# Fitting a nanobody to an extradiol ring-cleavage dioxygenase

The chemical problem at this site was to cover a largely hydrophobic, helical surface while accommodating the arginines and polar loops around it. The target was an extradiol ring-cleavage dioxygenase from Actinomycetota, possibly a single domain of it, and the binder was a 119-residue nanobody. All structures and outcomes here are computed predictions, and real binding may differ.

Target sequence: MSLDRFNPDLAVHRLVQELKRDRILREEFERDPAAVAERSGLSAAEVAAIRGRDFKALFELGMHPFLLGQLSRLIFGTTEGTATSAAAEALVASLRGEDAPAS

Starting nanobody: QVQLVESGGGLVQAGGSLRLSCAASGITGTLIAMGWYRQAPGKERELVAGILIPIDRSYYADSVKGRFTISRDNAKNTVYLQMNSLKPEDTAVYYCAADILRPDDGFYWGQGTQVTVSS

Folding the sequences together gives this model.
Amino acid sequence: MSLDRFNPDLAVHRLVQELKRDRILREEFERDPAAVAERSGLSAAEVAAIRGRDFKALFELGMHPFLLGQLSRLIFGTTEGTATSAAAEALVASLRGEDAPAS
Amino acid sequence: QVQLVESGGGLVQAGGSLRLSCAASGITGTLIAMGWYRQAPGKERELVAGILIPIDRSYYADSVKGRFTISRDNAKNTVYLQMNSLKPEDTAVYYCAADILRPDDGFYWGQGTQVTVSS
């Protein structure tokens, strides 16, 4: 089985914590995740993965698996049950290398 | 409602082994990850090992790679941590954690189990 290492120094880890604490930043992130990621000092690889909803790439960069679900929720928005299902489906599909199911 | 119950902690001599268990109950939503953090006195809680449930992939902190093995009982929402070649620096309270995708923040912790490794 894979013994992948996570990278505690990835800037996306800090961004997720900031987004959880700051509603205004979270709203900005929902509108333009890549712009917020870029100005928060994330690497080009992290920004590209966020722009493309490429959770597998984030996992492979060493993102903390316990934060992947939280990030998917933040990208898809926090207020509707449909968004939570879409976030879960997109996360699972990305990790498996599949296209996300339609809506 | 969501409850995480750890067991298996204790006192062991350096070089020894322990096996931790975490049983989850009351889960609503999509279970994304389960695993273990630890916290030594005066330090921040740190990741030890986890499993990414949808693809059944394990991951480890560098400090435990090769010594600890995480596994899951597919039928029971239970994860295990086999800890081998224990060192005094592994001494900590070990917490089970779960990330469950649901409308509110769905990160859950157990109450912790003490692991003490004496030299």

Numbering is sequential along each chain and follows no antibody scheme. At the start, binder Ala33, Tyr37, Leu47, Tyr59, Ala97, Asp99 and Phe107 surrounded target Phe66. Among the nanobody's binding loops, CDR2 lay against target Phe59, Leu68 and Leu95, while CDR3 reached target Arg73.

Step 1. Arg102His/Gly106Ser changed two CDR3 residues: the backbone of Arg102 hydrogen-bonded to target Arg73, which Gly106 only grazed. The pair made for an essentially unchanged binder in the prediction and was not kept. His102 retained the bond, presumably because a backbone contact asks little of the side chain, and Ser106 found no stable partner.

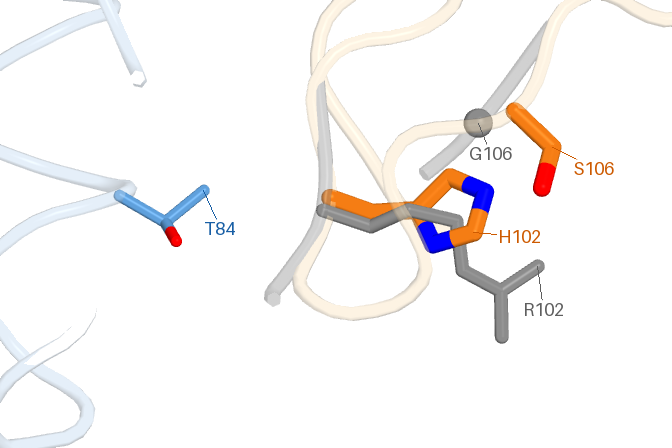
Arg102His/Gly106Ser near target Thr84, with old side chains in gray, new ones in orange and target residues in blue. Here and below, any dashes link polar atoms that lie close in one sampled model; the text counts only contacts that most of the models share.

Step 2. Gly35Tyr/Pro54Glu/Pro103Val/Phe107Met involved all three loops. Pro54 had rested on target Val92 and bonded through its backbone to Arg96. Phe107 packed against target Phe66, Gly35 brushed that ring, and Pro103 skimmed target Arg73 and Thr84. The nanobody was now predicted to bind far less readily, and the mutations were dropped. No reliable complex emerged, so crowding by Tyr35 and loss of the proline's packing are only possible explanations.

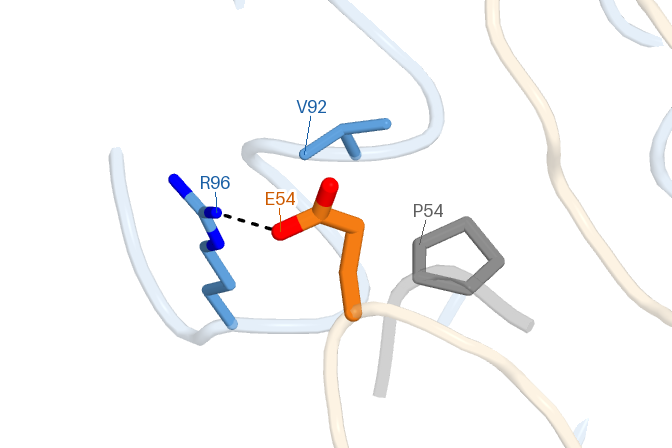
Pro54Glu with target Val92 and Arg96.

Step 3. Arg57Tyr/Ser58Thr replaced CDR2 residues in light contact with the target, Arg57 at Asp4 and Phe59, and Ser58 at Leu3 and Asp4. The resulting binder was modelled as about as tight as the starting design, which stayed in place. Tyr57 settled against target Arg5 and Phe59 and nearby contacts shifted, but the extra packing brought no evident benefit.

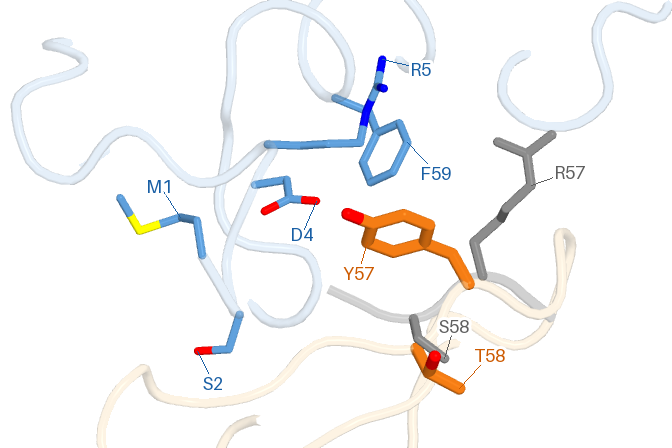
Arg57Tyr/Ser58Thr with target Asp4, Arg5 and Phe59.

Step 4. Met34Val/Asp99Trp altered two neighbours of target Phe66, which Asp99 in CDR3 pressed against and Met34 in CDR1 scarcely reached. What this did was reduce predicted binding, so neither was retained. The variant could not be placed with confidence. Tryptophan may have been too bulky, or valine may have disturbed a position that usually faces the nanobody's core.

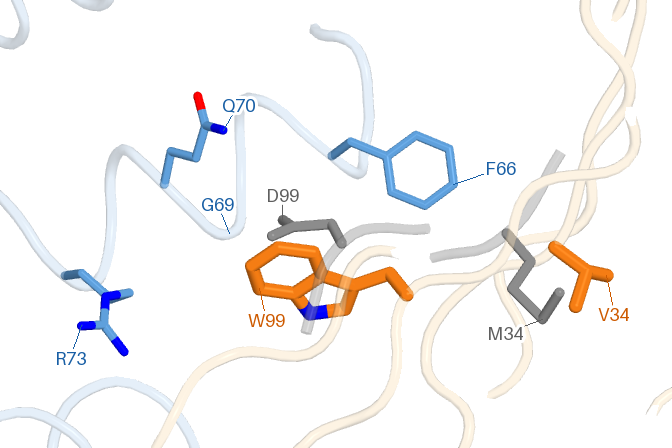
Met34Val/Asp99Trp with target Phe66, Gly69, Gln70 and Arg73.

Step 5. Ala33Pro/Leu52Ile/Ile55Leu/Asp99Phe changed four packing residues. Ala33 and Asp99 had met target Phe66; Leu52 met target Phe59, Leu68 and Leu95; and Ile55 met target Leu95 and Arg96. The computed outcome, relative to the starting design, was a loss, and the set was discarded. With the binding geometry uncertain, phenylalanine could not be blamed any more than the rigid proline or the reshaped CDR2 side chains.

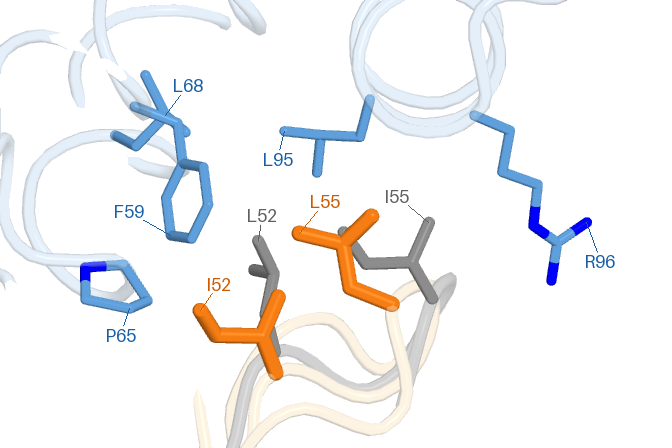
Leu52Ile/Ile55Leu with target Phe59, Leu68, Leu95 and Arg96.

Step 6. Asp99Tyr/Asp104Gly removed two CDR3 carboxylates, the first against target Phe66 and the second just reaching target Arg73. This variant was predicted to associate more readily and became the best design so far. Tyr99 spanned target Phe66, Gly69 and Gln70, and the Gly104 backbone hydrogen-bonded to target Arg73. Binder Arg57 and Phe107 also gained packing, on target Phe59 and Gln70 respectively. Tyrosine probably covered the helix without the cost of burying a charge, while glycine may have let the loop turn closer; their contributions were not separated.

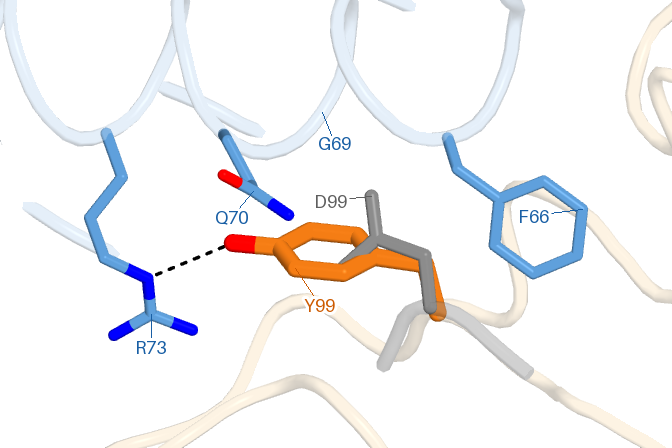
Asp99Tyr with target Phe66, Gly69, Gln70 and Arg73.

Step 7. Tyr99Thr/Ile100Phe exchanged the tyrosine lying across target Phe66, Gly69 and Gln70, along with a neighbour that had no lasting contact. This made for a far worse predicted binder and was rejected. Thr99 reached only target Phe66, Phe100 stayed unengaged, and the framework lost a backbone hydrogen bond to target Asp4 and a salt bridge to Arg5. Threonine seemed too short, and a ring next door apparently could not compensate.

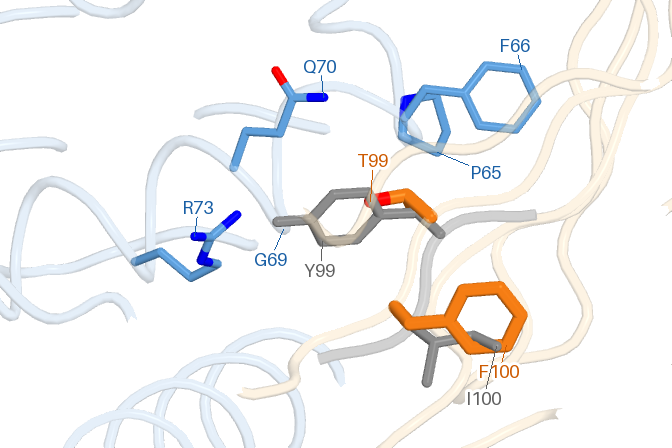
Tyr99Thr/Ile100Phe with target Phe66, Gly69 and Gln70.

Step 8. In Ser58Asn/Leu101Pro, the serine had grazed target Leu3 and Asp4, and the CDR3 leucine had leaned on target Arg73 and Ala88. The nanobody was expected to bind much as before, and the pair was not adopted. Pro101 kept only target Ala88, and Asn58 stayed marginal. Binder Gly104 lost its bond to target Arg73 while Asp105 gained one to target Gln70, perhaps an even trade.

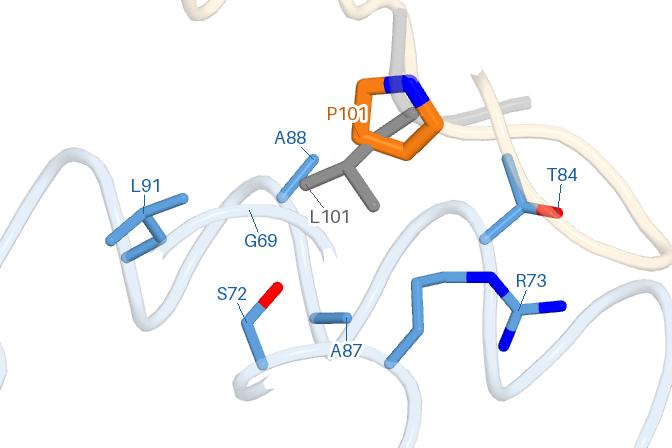
Leu101Pro with target Arg73, Thr84, Ala87 and Ala88.

Step 9. Arg57Asn/Pro103Asp replaced an arginine resting on target Phe59 and a proline skimming target Thr84. The result was computed to bind about as tightly as the best design so far, which was retained. Asp103 hydrogen-bonded to target Thr84, and binder Leu101 gained packing on target Thr84 and Ala87. However, Asn57 hardly reached the target and contacts with target Asp4 were lost, so the two ends of the interface may have offset each other.

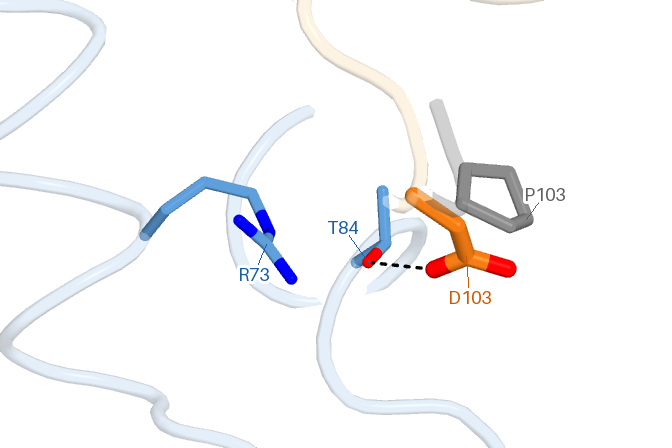
Pro103Asp with target Arg73 and Thr84.

Step 10. Gly35Ala/Ile55Thr/Ala98Val/Tyr99Asp enlarged Gly35 and Ala98, both at the fringe of target Phe66. It also replaced Ile55, on target Phe59, Leu95 and Arg96, and Tyr99, on target Phe66, Gly69 and Gln70. The effect was to cut predicted binding sharply, and all four were dropped. There was no dependable structure to inspect, but lost hydrophobic cover and a charge returned beside target Phe66 are plausible causes.

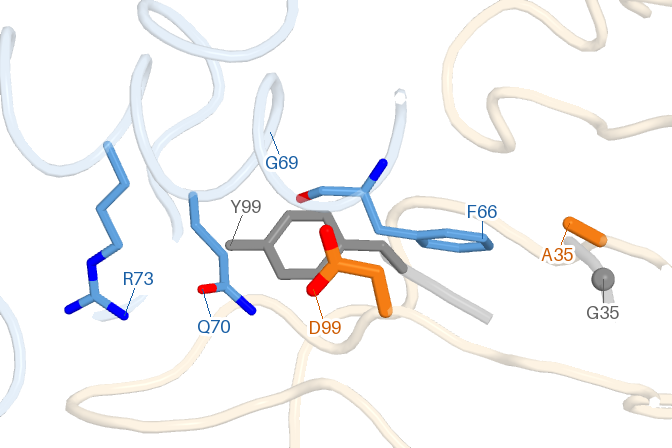
Gly35Ala/Tyr99Asp with target Phe66, Gly69, Gln70 and Arg73.

Step 11. Thr30Val/Leu101Asn changed two residues touching target Ala88, the leucine also touching target Arg73. Against the best design so far, the predicted outcome was a wash, and nothing was carried forward. Both replacements still met target Ala88. Asn101 gave up packing on target Arg73 for a hydrogen bond to the backbone of target Thr84, suggesting that a polar group was tolerable here when it had a partner.

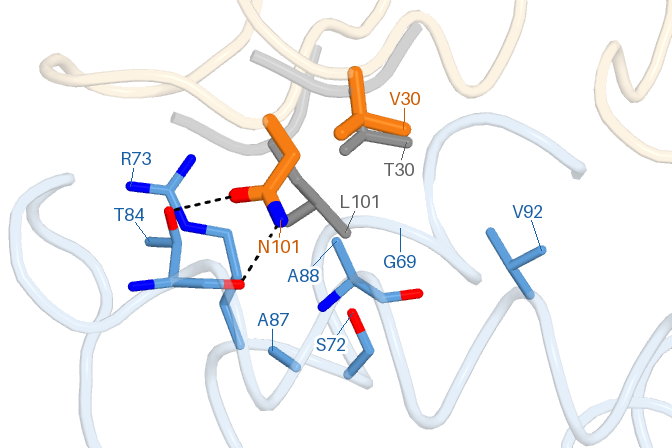
Thr30Val/Leu101Asn with target Arg73, Thr84 and Ala88.

Step 12. Ile100Leu/Asp105Asn concerned two peripheral CDR3 residues: Ile100 had no persistent contact, and Asp105 by now only brushed target Arg73. The variant was modelled as associating less readily and was set aside. Neither new residue held a contact with the target, so the contacts did not explain the loss.

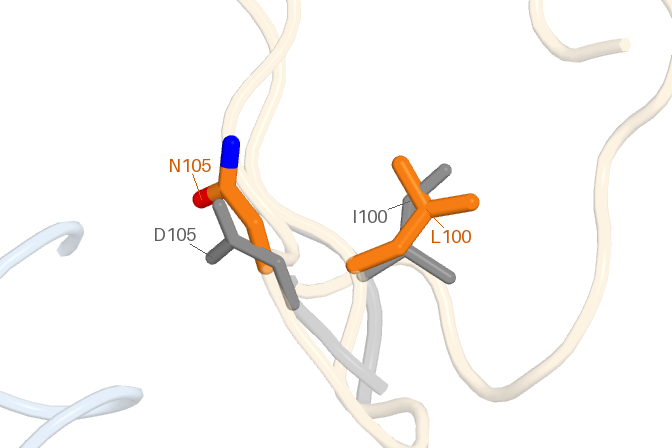
Ile100Leu/Asp105Asn, with no target residue near enough to be drawn.

Step 13. Gly35Arg/Ala98Asn/Tyr99Pro/Arg102Asp replaced the two small residues bordering target Phe66, the tyrosine covering target Phe66, Gly69 and Gln70, and the arginine whose backbone bonded to target Arg73. Together they made for a much worse binder in the prediction and were not kept. No trustworthy arrangement was found. Proline may have distorted CDR3 as well as removing the aromatic ring, and Arg35 may have lacked room.

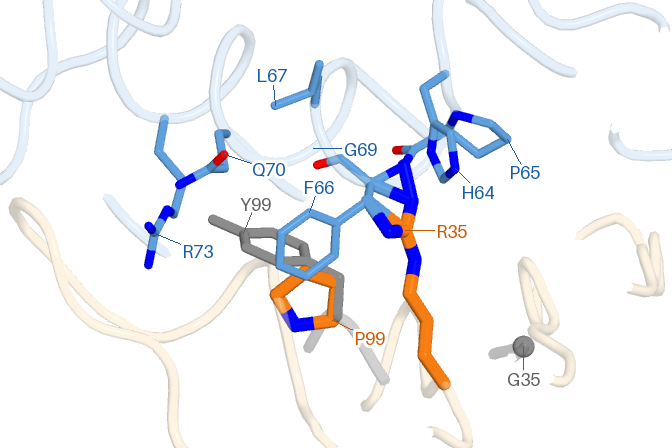
Gly35Arg/Tyr99Pro with target His64, Phe66, Gly69 and Gln70.

Step 14. Ile32Val/Tyr99Val shortened a CDR1 residue on target Leu91 and the tyrosine on target Phe66, Gly69 and Gln70. The nanobody was now expected to bind less readily, so the step 6 design stood. Val32 still met target Leu91, but Val99 reached only target Phe66, and binder Phe107 lost target Gln70. As with threonine, a short branched side chain at 99 probably left too much helix uncovered.

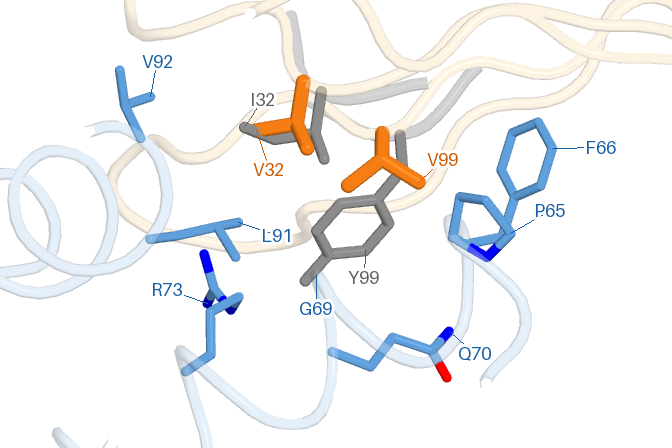
Ile32Val/Tyr99Val with target Phe66, Gly69, Gln70 and Leu91.

Step 15. Leu101Ile/Arg102Glu altered the leucine against target Arg73 and Ala88 and the arginine bonded through its backbone to target Arg73. The resulting binder was predicted to be tighter and became the best design so far. Ile101 added target Thr84, Glu102 preserved the backbone bond, and binder Asp105 gained another to target Arg73, although binder Asp62 lost its salt bridge to target Arg5. Isoleucine's shape may have fitted better, and the charge reversal may have eased repulsion near target Arg73.

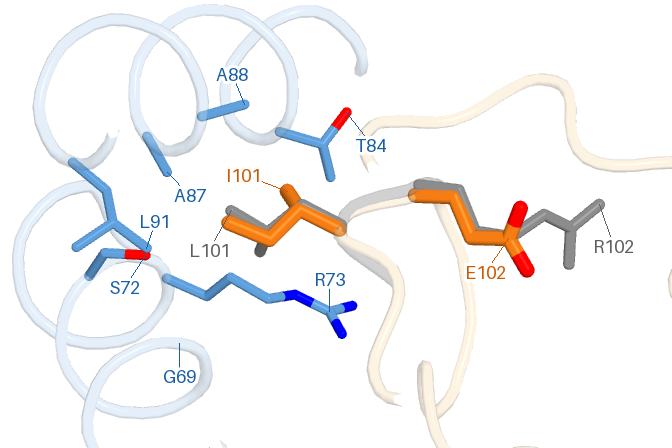
Leu101Ile/Arg102Glu with target Arg73, Thr84 and Ala88.

Step 16. Ala33Asn/Glu102Asp changed a CDR1 alanine against target Phe66 and shortened the acid whose backbone held target Arg73. What the pair did was boost predicted binding, and both were carried forward. Asn33 and Asp102 kept those contacts, while binder Leu52 shifted from target Pro65 to Leu68 and Ile101 gained target Gly69. The backbone bond from binder Asp105 disappeared. A subtle reseating may have helped, though the contacts gave no clear cause.

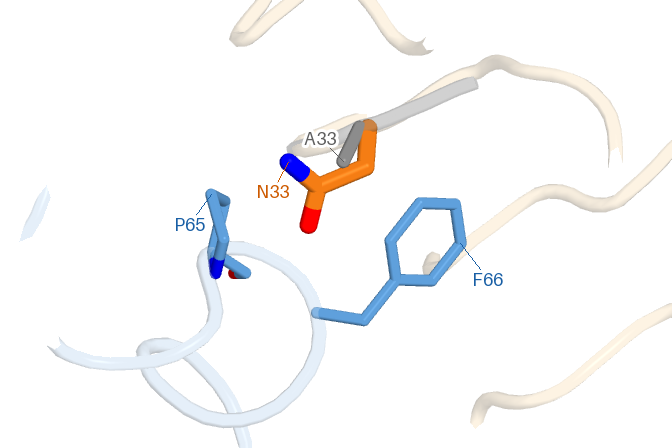
Ala33Asn with target Pro65 and Phe66.

Step 17. Arg57Glu/Ser58Thr/Asp105Lys/Phe107Leu spanned CDR2 and CDR3. Arg57 had lain against target Met1 and Phe59, and Phe107 against target Phe66 and Gln70. Ser58 grazed target Met1 and Leu3, and Asp105 grazed target Arg73. Compared with the best design so far, the computed outcome was a gain, and all four were kept. Glu57 held the same partners, Leu107 retained only target Phe66, and Thr58 and Lys105 stayed marginal. Binder Ile101 gained target Ala87, hinting that CDR3 had resettled, but no single mutation could be credited.

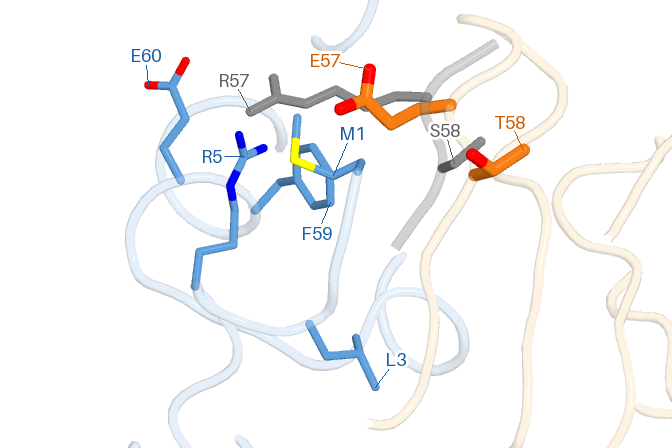
Arg57Glu/Ser58Thr with target Met1, Leu3, Arg5 and Phe59.

The step 17 design was the best overall, with a confidently modelled interface and far better predicted binding than the start. It carried Ala33Asn/Arg57Glu/Ser58Thr/Asp99Tyr/Leu101Ile/Arg102Asp/Asp104Gly/Asp105Lys/Phe107Leu.

Final nanobody: QVQLVESGGGLVQAGGSLRLSCAASGITGTLINMGWYRQAPGKERELVAGILIPIDETYYADSVKGRFTISRDNAKNTVYLQMNSLKPEDTAVYYCAAYIIDPGKGLYWGQGTQVTVSS

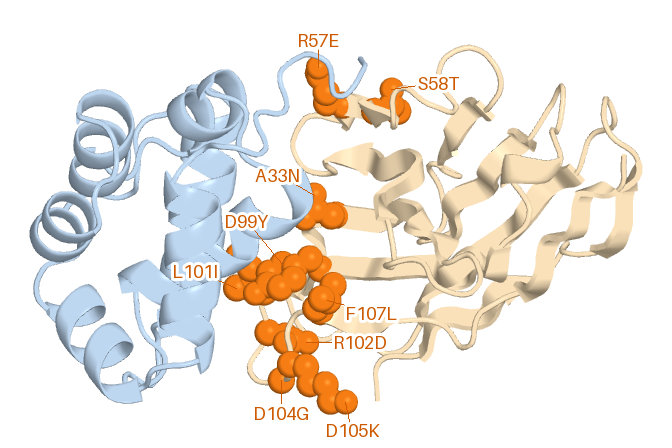
The whole final complex, with the target in pale blue, the binder in pale orange and side chains that differ from the start as orange spheres.

The predictions favor a binder that encloses target Phe66 with mostly aromatic and aliphatic side chains, here Tyr37, Leu47, Tyr59, Ala97, Tyr99 and Leu107. Binder Asn33 joined them and, in the final complex, hydrogen-bonded to the backbone of target Pro65. At binder position 99 they favor tyrosine, which also reached target Gly69, Gln70 and Arg73, although it was never tested alone. Binder Leu52, Pro54 and Ile55 supplied a second hydrophobic patch over target Phe59, Leu68, Val92 and Leu95.

Around target Arg73, the predictions favor packing from binder Ile101 and backbone hydrogen bonds from Asp102 and Gly104, while binder positions 57 and 58 tolerated varied chemistry. They argue against shortening binder Tyr99, assuming that any aromatic can replace it, enlarging Gly35 or making the CDR2 patch polar, with the caution that each of these was tried only alongside other mutations.